# Substitutions in a minibinder against ribosomal protein uL6

Target, large ribosomal subunit protein uL6 from Colwellia psychrerythraea: MSRVAKAPVVVPAGVTITLSGQDITVKGPIGELSRTIHSDVVVSQEENNIITNIVADVKGAWAQAGTTRALINNMVEGVSKGFEKKLVLQGVGYRAKAAGKSLDLSLGFSHPIKHAIPEGITCETPSQTEVTLKGCDKHLVGQTAANIRAYRKPEPYKGKGVRYVDEYVRRKEAKKK

Starting design, a 79-residue helical minibinder: SYLEELEREMRLLQRDIERYFKDDERLKEQYEERKRLIRNQVRYFRRNYDKASEEERRRRFESLLKLIRRMRRYVKAEA

In silico complex, binder last:
């Protein structure tokens, strides 16, 4: 039996949980998220705690219960505090500008890039070389950041490209002749 | 009604747990713990029944019924 899956998720003030069988909705000050719970997992709210258990001890049930608890915890954090990812542009002339529902990028290609920002994500450019993505959905924030980084991943010689602010970029020395 | 059928299925689940695990106190306690979570959801559904739309009532009923019947199948299989 996995004790991690049974550890309660604490529901902070301002967050409301609605359970309808296998459907969970989490509402908070920043937004609302909904998910369908895996059929091998049962969930209930008791006071300010969300309790997760298995339906039956079948293969993989406790792994699914652990995954479900983690997803619910992320939903609670997302609607209460939110998630963010920060990107940094490194390279001469590389620039980013948020424009409402899009992000305009100059990354040294022959053409500029205009990236559409998905619904539920707020994109900001605190400077020409910094991008901040915010939202309630941890996966969507992470995926949006990854898609933007993928336009020009950091290269190993000068570190040029788009990287996460906390990303280590392994550097190689240029060969000398 | 949806509520009457859910209560019937919950009673049958309790009878299955008692019948099939009469000599296995550990399994009986484990399934009673799991069943309690479902009972909390049924109680919530009952408390909010009059405020829900017909579509919401049907969706909640079908979801809870599947969950109860799934647990009943495993009680019988594990015994």
């Amino acid at each position: 039996m996995s004790r991690v899956a049974k550890a309660p998720v604490v529901v902070p003030a301002g967050v409301t949980i609605t359970l309808s069988g296998q459907d969970i909705t989490v509402k908070g000050p920043i937004g609302e998220l909904s998910r369908t719970i895996h059929s091998d997992v049962v969930v209930s709210q008791e006071e300010n705690n969300i309790i997760t258990n298995i339906v039956a001890d079948v293969k993989g049930a406790w792994a699914q219960a652990g995954t479900t608890r983690a997803l619910i915890n992320n939903m609670v954090e997302g609607v209460s505090k939110g998630f963010e990812k920060k990107l940094v542009l490194q390279g001469v002339g590389y620039r980013a500008k948020a424009a409402g529902k899009s992000l305009d990028l100059s990354l040294g290609f022959s053409h500029p890039i205009k990236h559409a920002i998905p619904e539920g994500i707020t994109c900001e450019t605190p400077s020409q070389t910094e991008v901040t993505l915010k939202g309630c959905d941890k996966h969507l924030v992470g995926q949006t950041a990854a898609n933007i980084r993928a336009y020009r991943k950091p290269e190993p010689y000068k570190g040029k490209g788009v990287r996460y602010v906390d990303e280590y970029v392994r550097r190689k020395e240029a060969k000398k002749k | 009604s949806y509520l009457e059928e859910l209560e019937r299925e919950m009673r049958l689940l309790q009878r299955d747990i008692e019948r099939y695990f009469k000599d296995d106190e550990r399994l009986k306690e484990q399934y009673e713990e799991r069943k309690r979570l479902i009972r909390n959801q049924v109680r919530y559904f009952r408390r909010n029944y009059d405020k829900a739309s017909e579509e919401e009532r049907r969706r909640r009923f079908e979801s809870l019924l599947k969950l109860i019947r799934r647990m009943r199948r495993y009680v019988k299989a594990e015994a």

The site comprised target strand residues within I17–D23, V42–E46 and I51–I54, along with the loops at G21–Q22, S39–D40 and V55–V58. The binder met it with helices 2 and 3. All structures and outcomes here were computed, and every statement about binding rests on a prediction rather than a measurement.

## Step 1: Y31Q and N40Q

In binder helix 2, Y31 lay against target A56 and N40 hydrogen-bonded to target S44. Replacing both with glutamine reduced predicted binding, and the starting design remained the running best. Q40 reached both S44 and E46, but Q31 made no lasting contact, and helix 3 lost contacts with target S39 and V58. Those losses may have outweighed the gains, although neither substitution was tested alone.

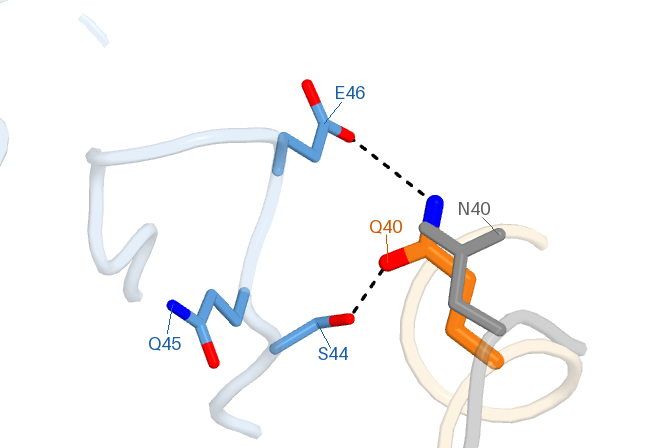
N40Q near target S44, Q45 and E46, with the old side chain gray, the new one orange and target residues blue. These views use one predicted model apiece and draw its polar contacts as dashes; the text goes by what most predictions agree on, which may be fewer bonds.

## Step 2: R34K and N40Y

Binder R34 rested on target N53 and I54, and N40 bonded to S44. The predicted effect of this pair was strongly negative, and it was dropped. The complex could not be modelled reliably, so it was unclear whether the shorter lysine or the bulky tyrosine mattered more.

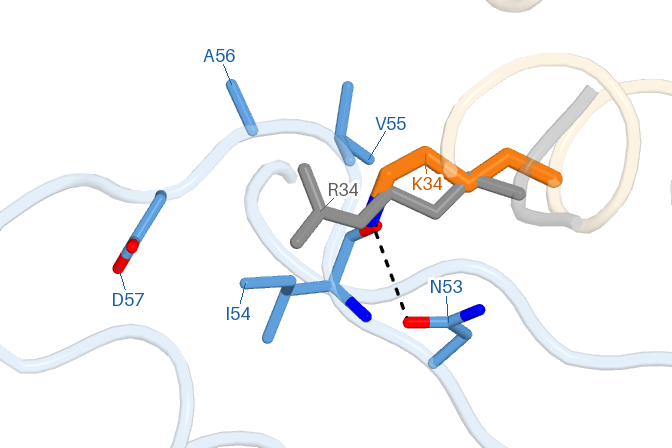
R34K beside target N53 to D57.

## Step 3: I38T

Binder I38, in helix 2, only grazed target V42. The threonine variant scored below the running best and was discarded. T38 also grazed V42, while binder R34 lost its packing on N53 and N40 its bond to S44. A smaller, polar residue may have given the neighbouring side chains less support.

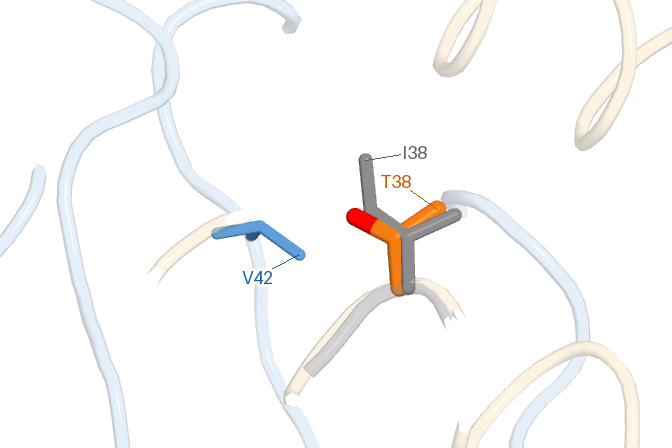
I38T beside target V42.

## Step 4: R34L and L64I

Binder R34 lay along target N53 and I54, while L64, in helix 3, covered target G21. By the model, this variant was much less likely to bind, and it was not kept. No dependable pose emerged. Leucine lacks arginine's reach and charge, and isoleucine branches close to the backbone, so either could have disturbed the fit.

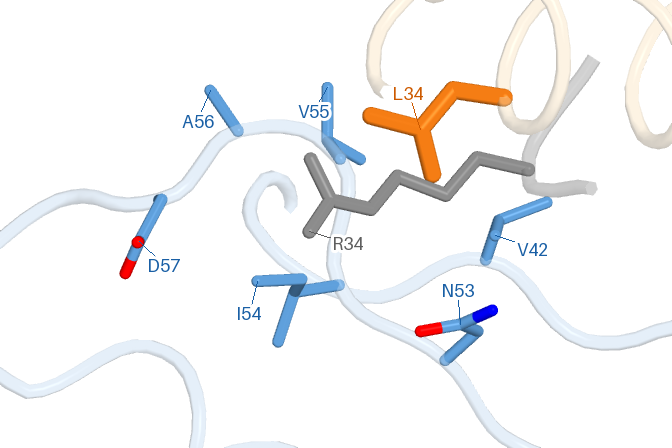
R34L near target V42 and N53 to D57.

## Step 5: R34K and L64F

The same binder residues, R34 at target N53 and I54 and L64 at G21, became lysine and phenylalanine. Predicted binding was greatly reduced, leaving the running best as it was. K34 bonded to the I54 backbone and touched V55, F64 covered S20 and G21, and binder L37 replaced N40 as the hydrogen-bond partner of S44. These plausible contacts did not explain the decline.

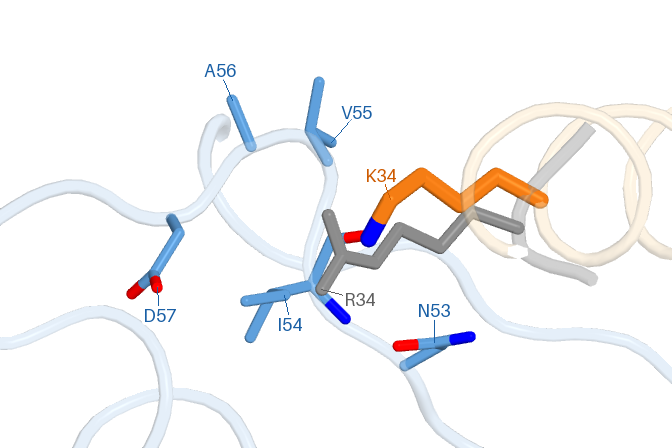
R34K near target N53 to D57.

## Step 6: L64K

Binder L64, over target G21, was changed alone. Lysine scored far below the running best and was rejected. K64 still lay on G21, and binder R59 even gained a salt bridge to target D23. The likely cost was placing a charge in a sheltered spot, against a glycine that offered no compensating partner.

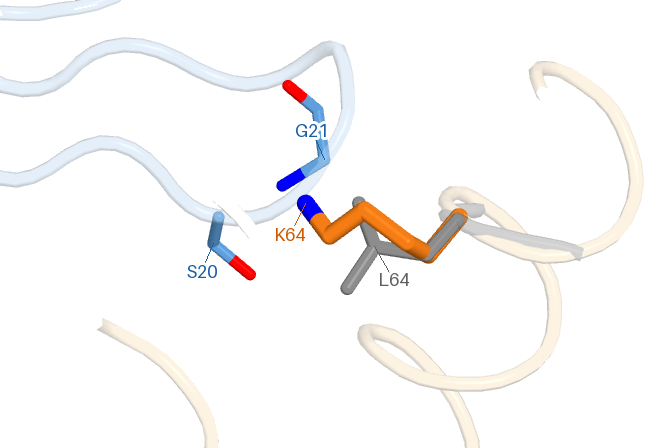
L64K beside target S20 and G21.

## Step 7: N40L and Y74E

Binder N40 bonded to target S44, and Y74, late in helix 3, rested on target A56 and V58. The pair had a strongly negative predicted effect and was set aside. Its placement on the target was uncertain. Leucine cannot form a side-chain hydrogen bond, and glutamate exchanges an aromatic surface for a negative charge near target D40 and D57; either could have contributed.

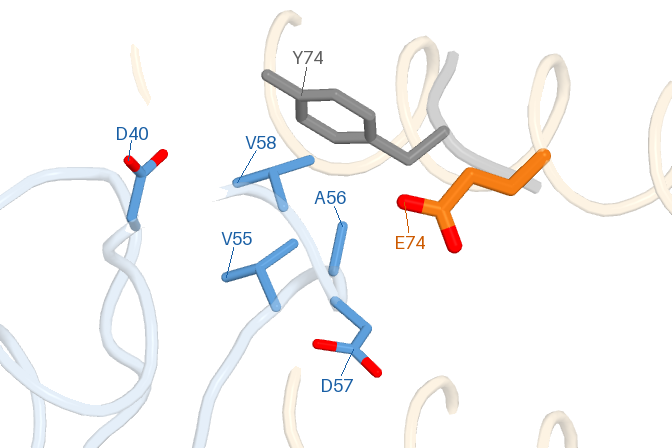
Y74E near target D40 and V55 to V58.

## Step 8: Y44Q

Binder Y44, in helix 2, brushed target T18 and L19. Glutamine improved predicted binding, and this variant became the running best. Q44 hydrogen-bonded to the backbone of target I17 and L19, and binder R70 gained a bond to S39. A flexible amide, able both to donate and to accept hydrogen bonds, probably suited this exposed strand backbone better than a rigid ring.

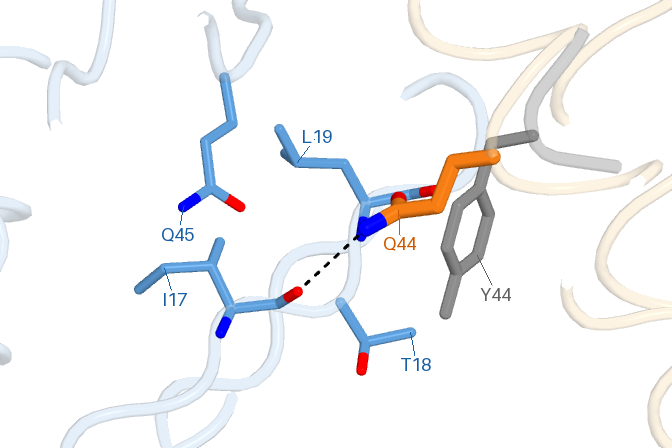
Y44Q near target I17, T18, L19 and Q45.

## Step 9: R70E

In helix 3, binder R70 packed against and hydrogen-bonded to target S39 and formed a salt bridge with D40. Reversing its charge made the design much less likely to bind, by the model, so arginine stayed. E70 held no persistent contact. It had lost the S39 interactions and was presumably repelled by D40.

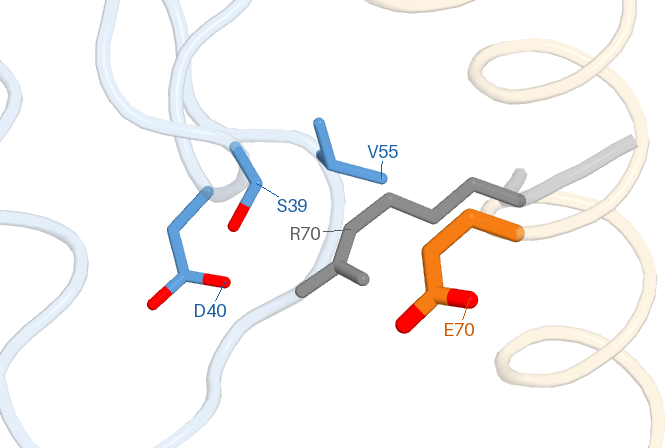
R70E near target S39, D40 and V55.

## Step 10: E33K and R34Y

In the running best, binder E33 skimmed target N53, and R34 lay on N53 and I54. The double variant scored far below it and was abandoned. No trustworthy pose was available to explain why. Every replacement of R34 had fared badly, suggesting a preference for arginine, but each had come with a second substitution.

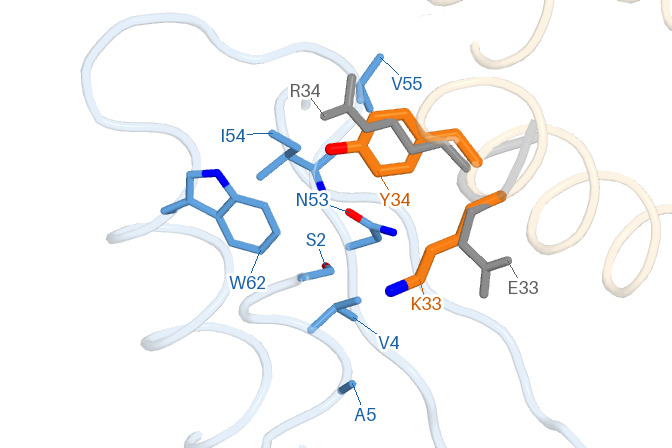
R34Y and E33K, overlaid on the earlier design's pose, with target S2, V4, A5, N53, I54, V55 and W62.

## Step 11: L37M and L64M

Binder L37 sat on target V42, S44, I51 and N53, and L64 on G21. The predicted effect of the two methionines was positive, and both joined Q44 in a new running best. M37 kept the leucine's contacts and extended to V43 and T52, while M64 shifted onto S20. Binder R34 gained a bond to the I54 backbone, and R60 bonded to S20 and the L19 backbone, although R36 and N40 let go of target E46. Flexible, unbranched side chains may have followed the surface more closely, but their separate contributions were unknown.

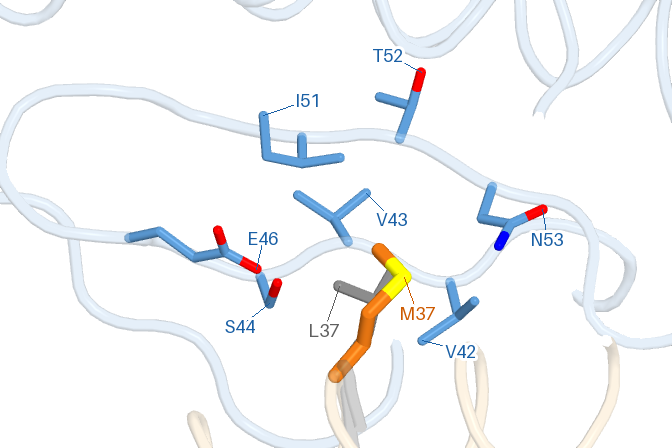
L37M among target V42 to S44, E46 and I51 to N53.

## Step 12: M37F and L67R

Binder M37 spanned target V42–S44 and I51–N53, and L67, in helix 3, lay on G21. Predicted binding fell sharply with this pair, which was not retained. The model found no convincing arrangement. A rigid ring may have fitted the strands poorly, or arginine may have brought an unpaired charge to the G21 loop.

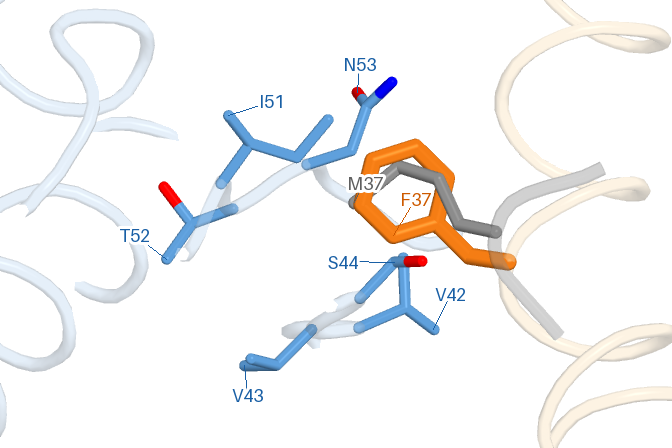
M37F among target V42 to S44 and I51 to N53.

## Step 13: Q30K

Binder Q30, in helix 2, had no consistent target contact. With lysine, predicted binding was essentially unchanged, and the running best stood. K30 just reached target D57. Binder R34 gained a salt bridge to D57 and Y31 touched A56, but the acidic binder E78 also approached D57, perhaps offsetting the gains.

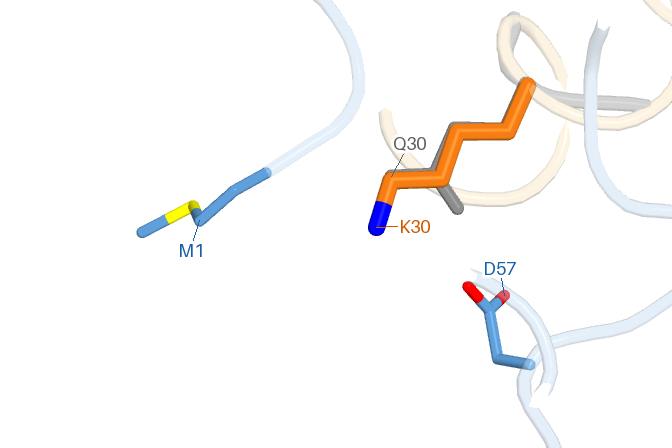
Q30K near target M1 and D57.

## Step 14: E18D

Binder E18, in helix 1, lay away from the target. Aspartate scored about level with the running best and was not adopted. D18 likewise made no contact, so shortening this acid probably left the interface undisturbed.

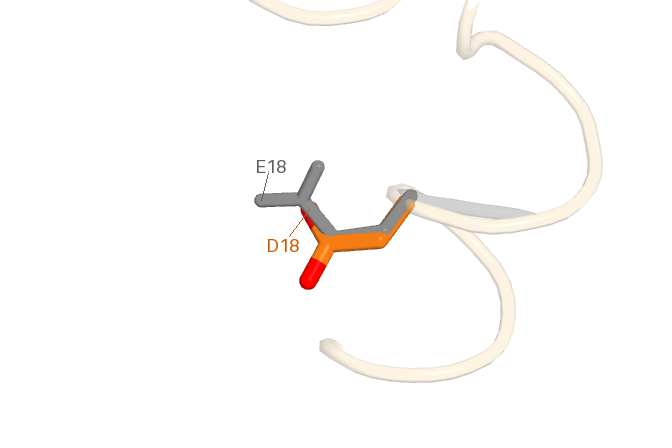
E18D, with no target residue close enough to draw.

## Step 15: E29A

Binder E29, in helix 2, did not engage the target. The predicted effect of alanine was neutral, and glutamate was kept. A29 also stayed out of contact. Links from binder R36 to target E46 and from R70 to Q22 appeared without evident benefit.

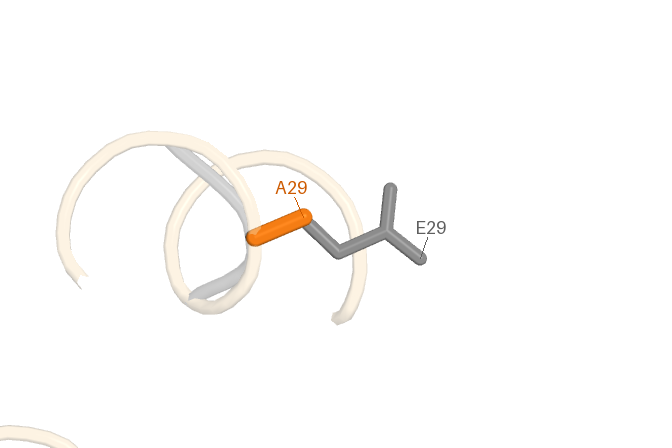
E29A, with no target residue within drawing range.

## Step 16: Q30K and I38V

Binder Q30 lacked a regular partner, and I38 lightly touched target V42. By the model, the variant was about as likely to bind as the running best, which it did not replace. K30 and R34 formed salt bridges with target D57, and V38 still grazed V42, but binder R60 lost its bonds to L19 and S20. Gains at one end of the site may have balanced losses at the other.

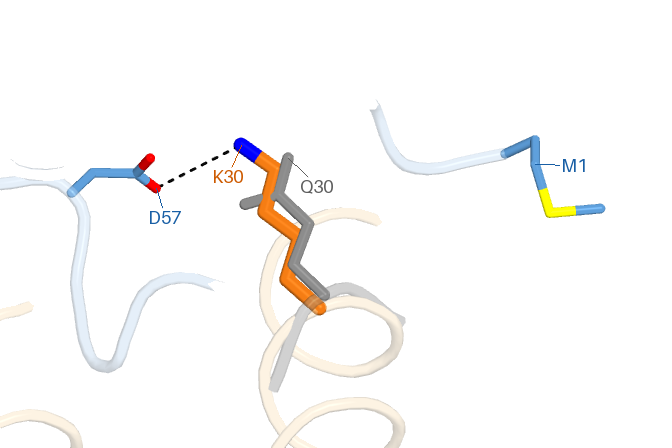
Q30K with target M1 and D57.

## Step 17: E55A

Binder E55, in helix 3, stood clear of the target. Alanine left predicted binding about the same and was not carried forward. A55 made no contact either, consistent with a position outside the interface.

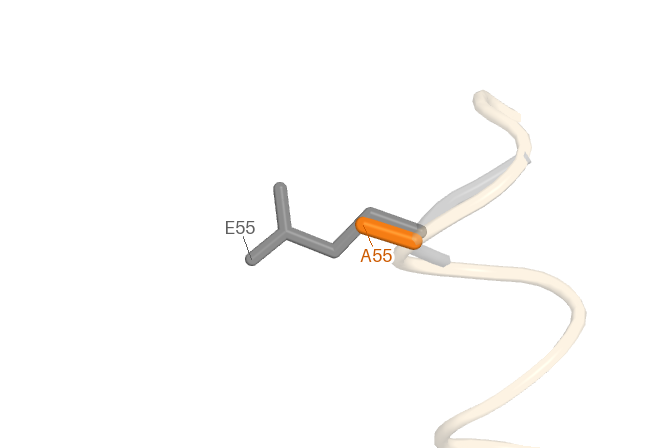
E55A, with no target residue near enough to show.

## Step 18: D50G

Binder D50, late in helix 2, had no sustained target contact. The glycine variant scored on a par with the running best, which was retained. G50 remained off the interface, where any added backbone flexibility apparently mattered little.

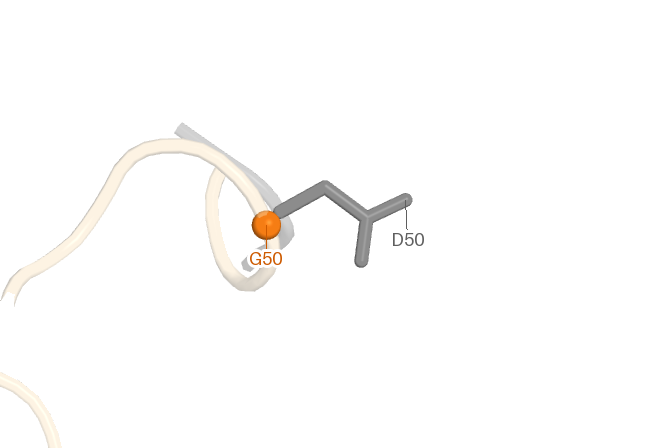
D50G, with no target residue close enough to be shown.

## The final design and what the target favors

The best design overall came from step 11 and carried L37M, Y44Q and L64M. It scored far above the starting design, with a confidently predicted interface.

Final sequence: SYLEELEREMRLLQRDIERYFKDDERLKEQYEERKRMIRNQVRQFRRNYDKASEEERRRRFESMLKLIRRMRRYVKAEA

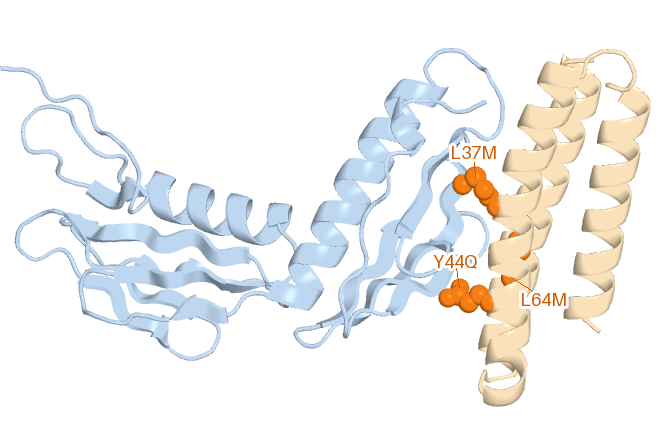
The final complex, with the target pale blue, the binder pale orange and side chains that differ from the start as orange spheres.

The predictions favored flexible nonpolar side chains in the middle of the interface: binder M37 across target V42–S44 and I51–N53, and M64 and L67 over S20 and G21. The methionines were supported only as a pair. Binder M71 and Y74 covered target V55, A56 and V58.

Around this packing, the models favored polar side chains long enough to reach the target backbone. Binder Q44 bonded to I17 and L19, Q41 to G21 and V43, R60 to L19, and R34 to I54; of these, only Q44 was tested in isolation. Arginine was strongly preferred to glutamate at position 70, beside target S39 and D40, although only its packing on S39 persisted in the final model.

The clearest things to avoid, by these predictions, were lysine at binder position 64, an acid at 70 and threonine at 38, where valine appeared tolerated. Replacing R34 or N40 was also unfavorable, though only ever tried alongside other substitutions. Added salt bridges to target D57 brought no net predicted gain, nor did the substitutions at positions 18, 29, 50 and 55, outside the interface.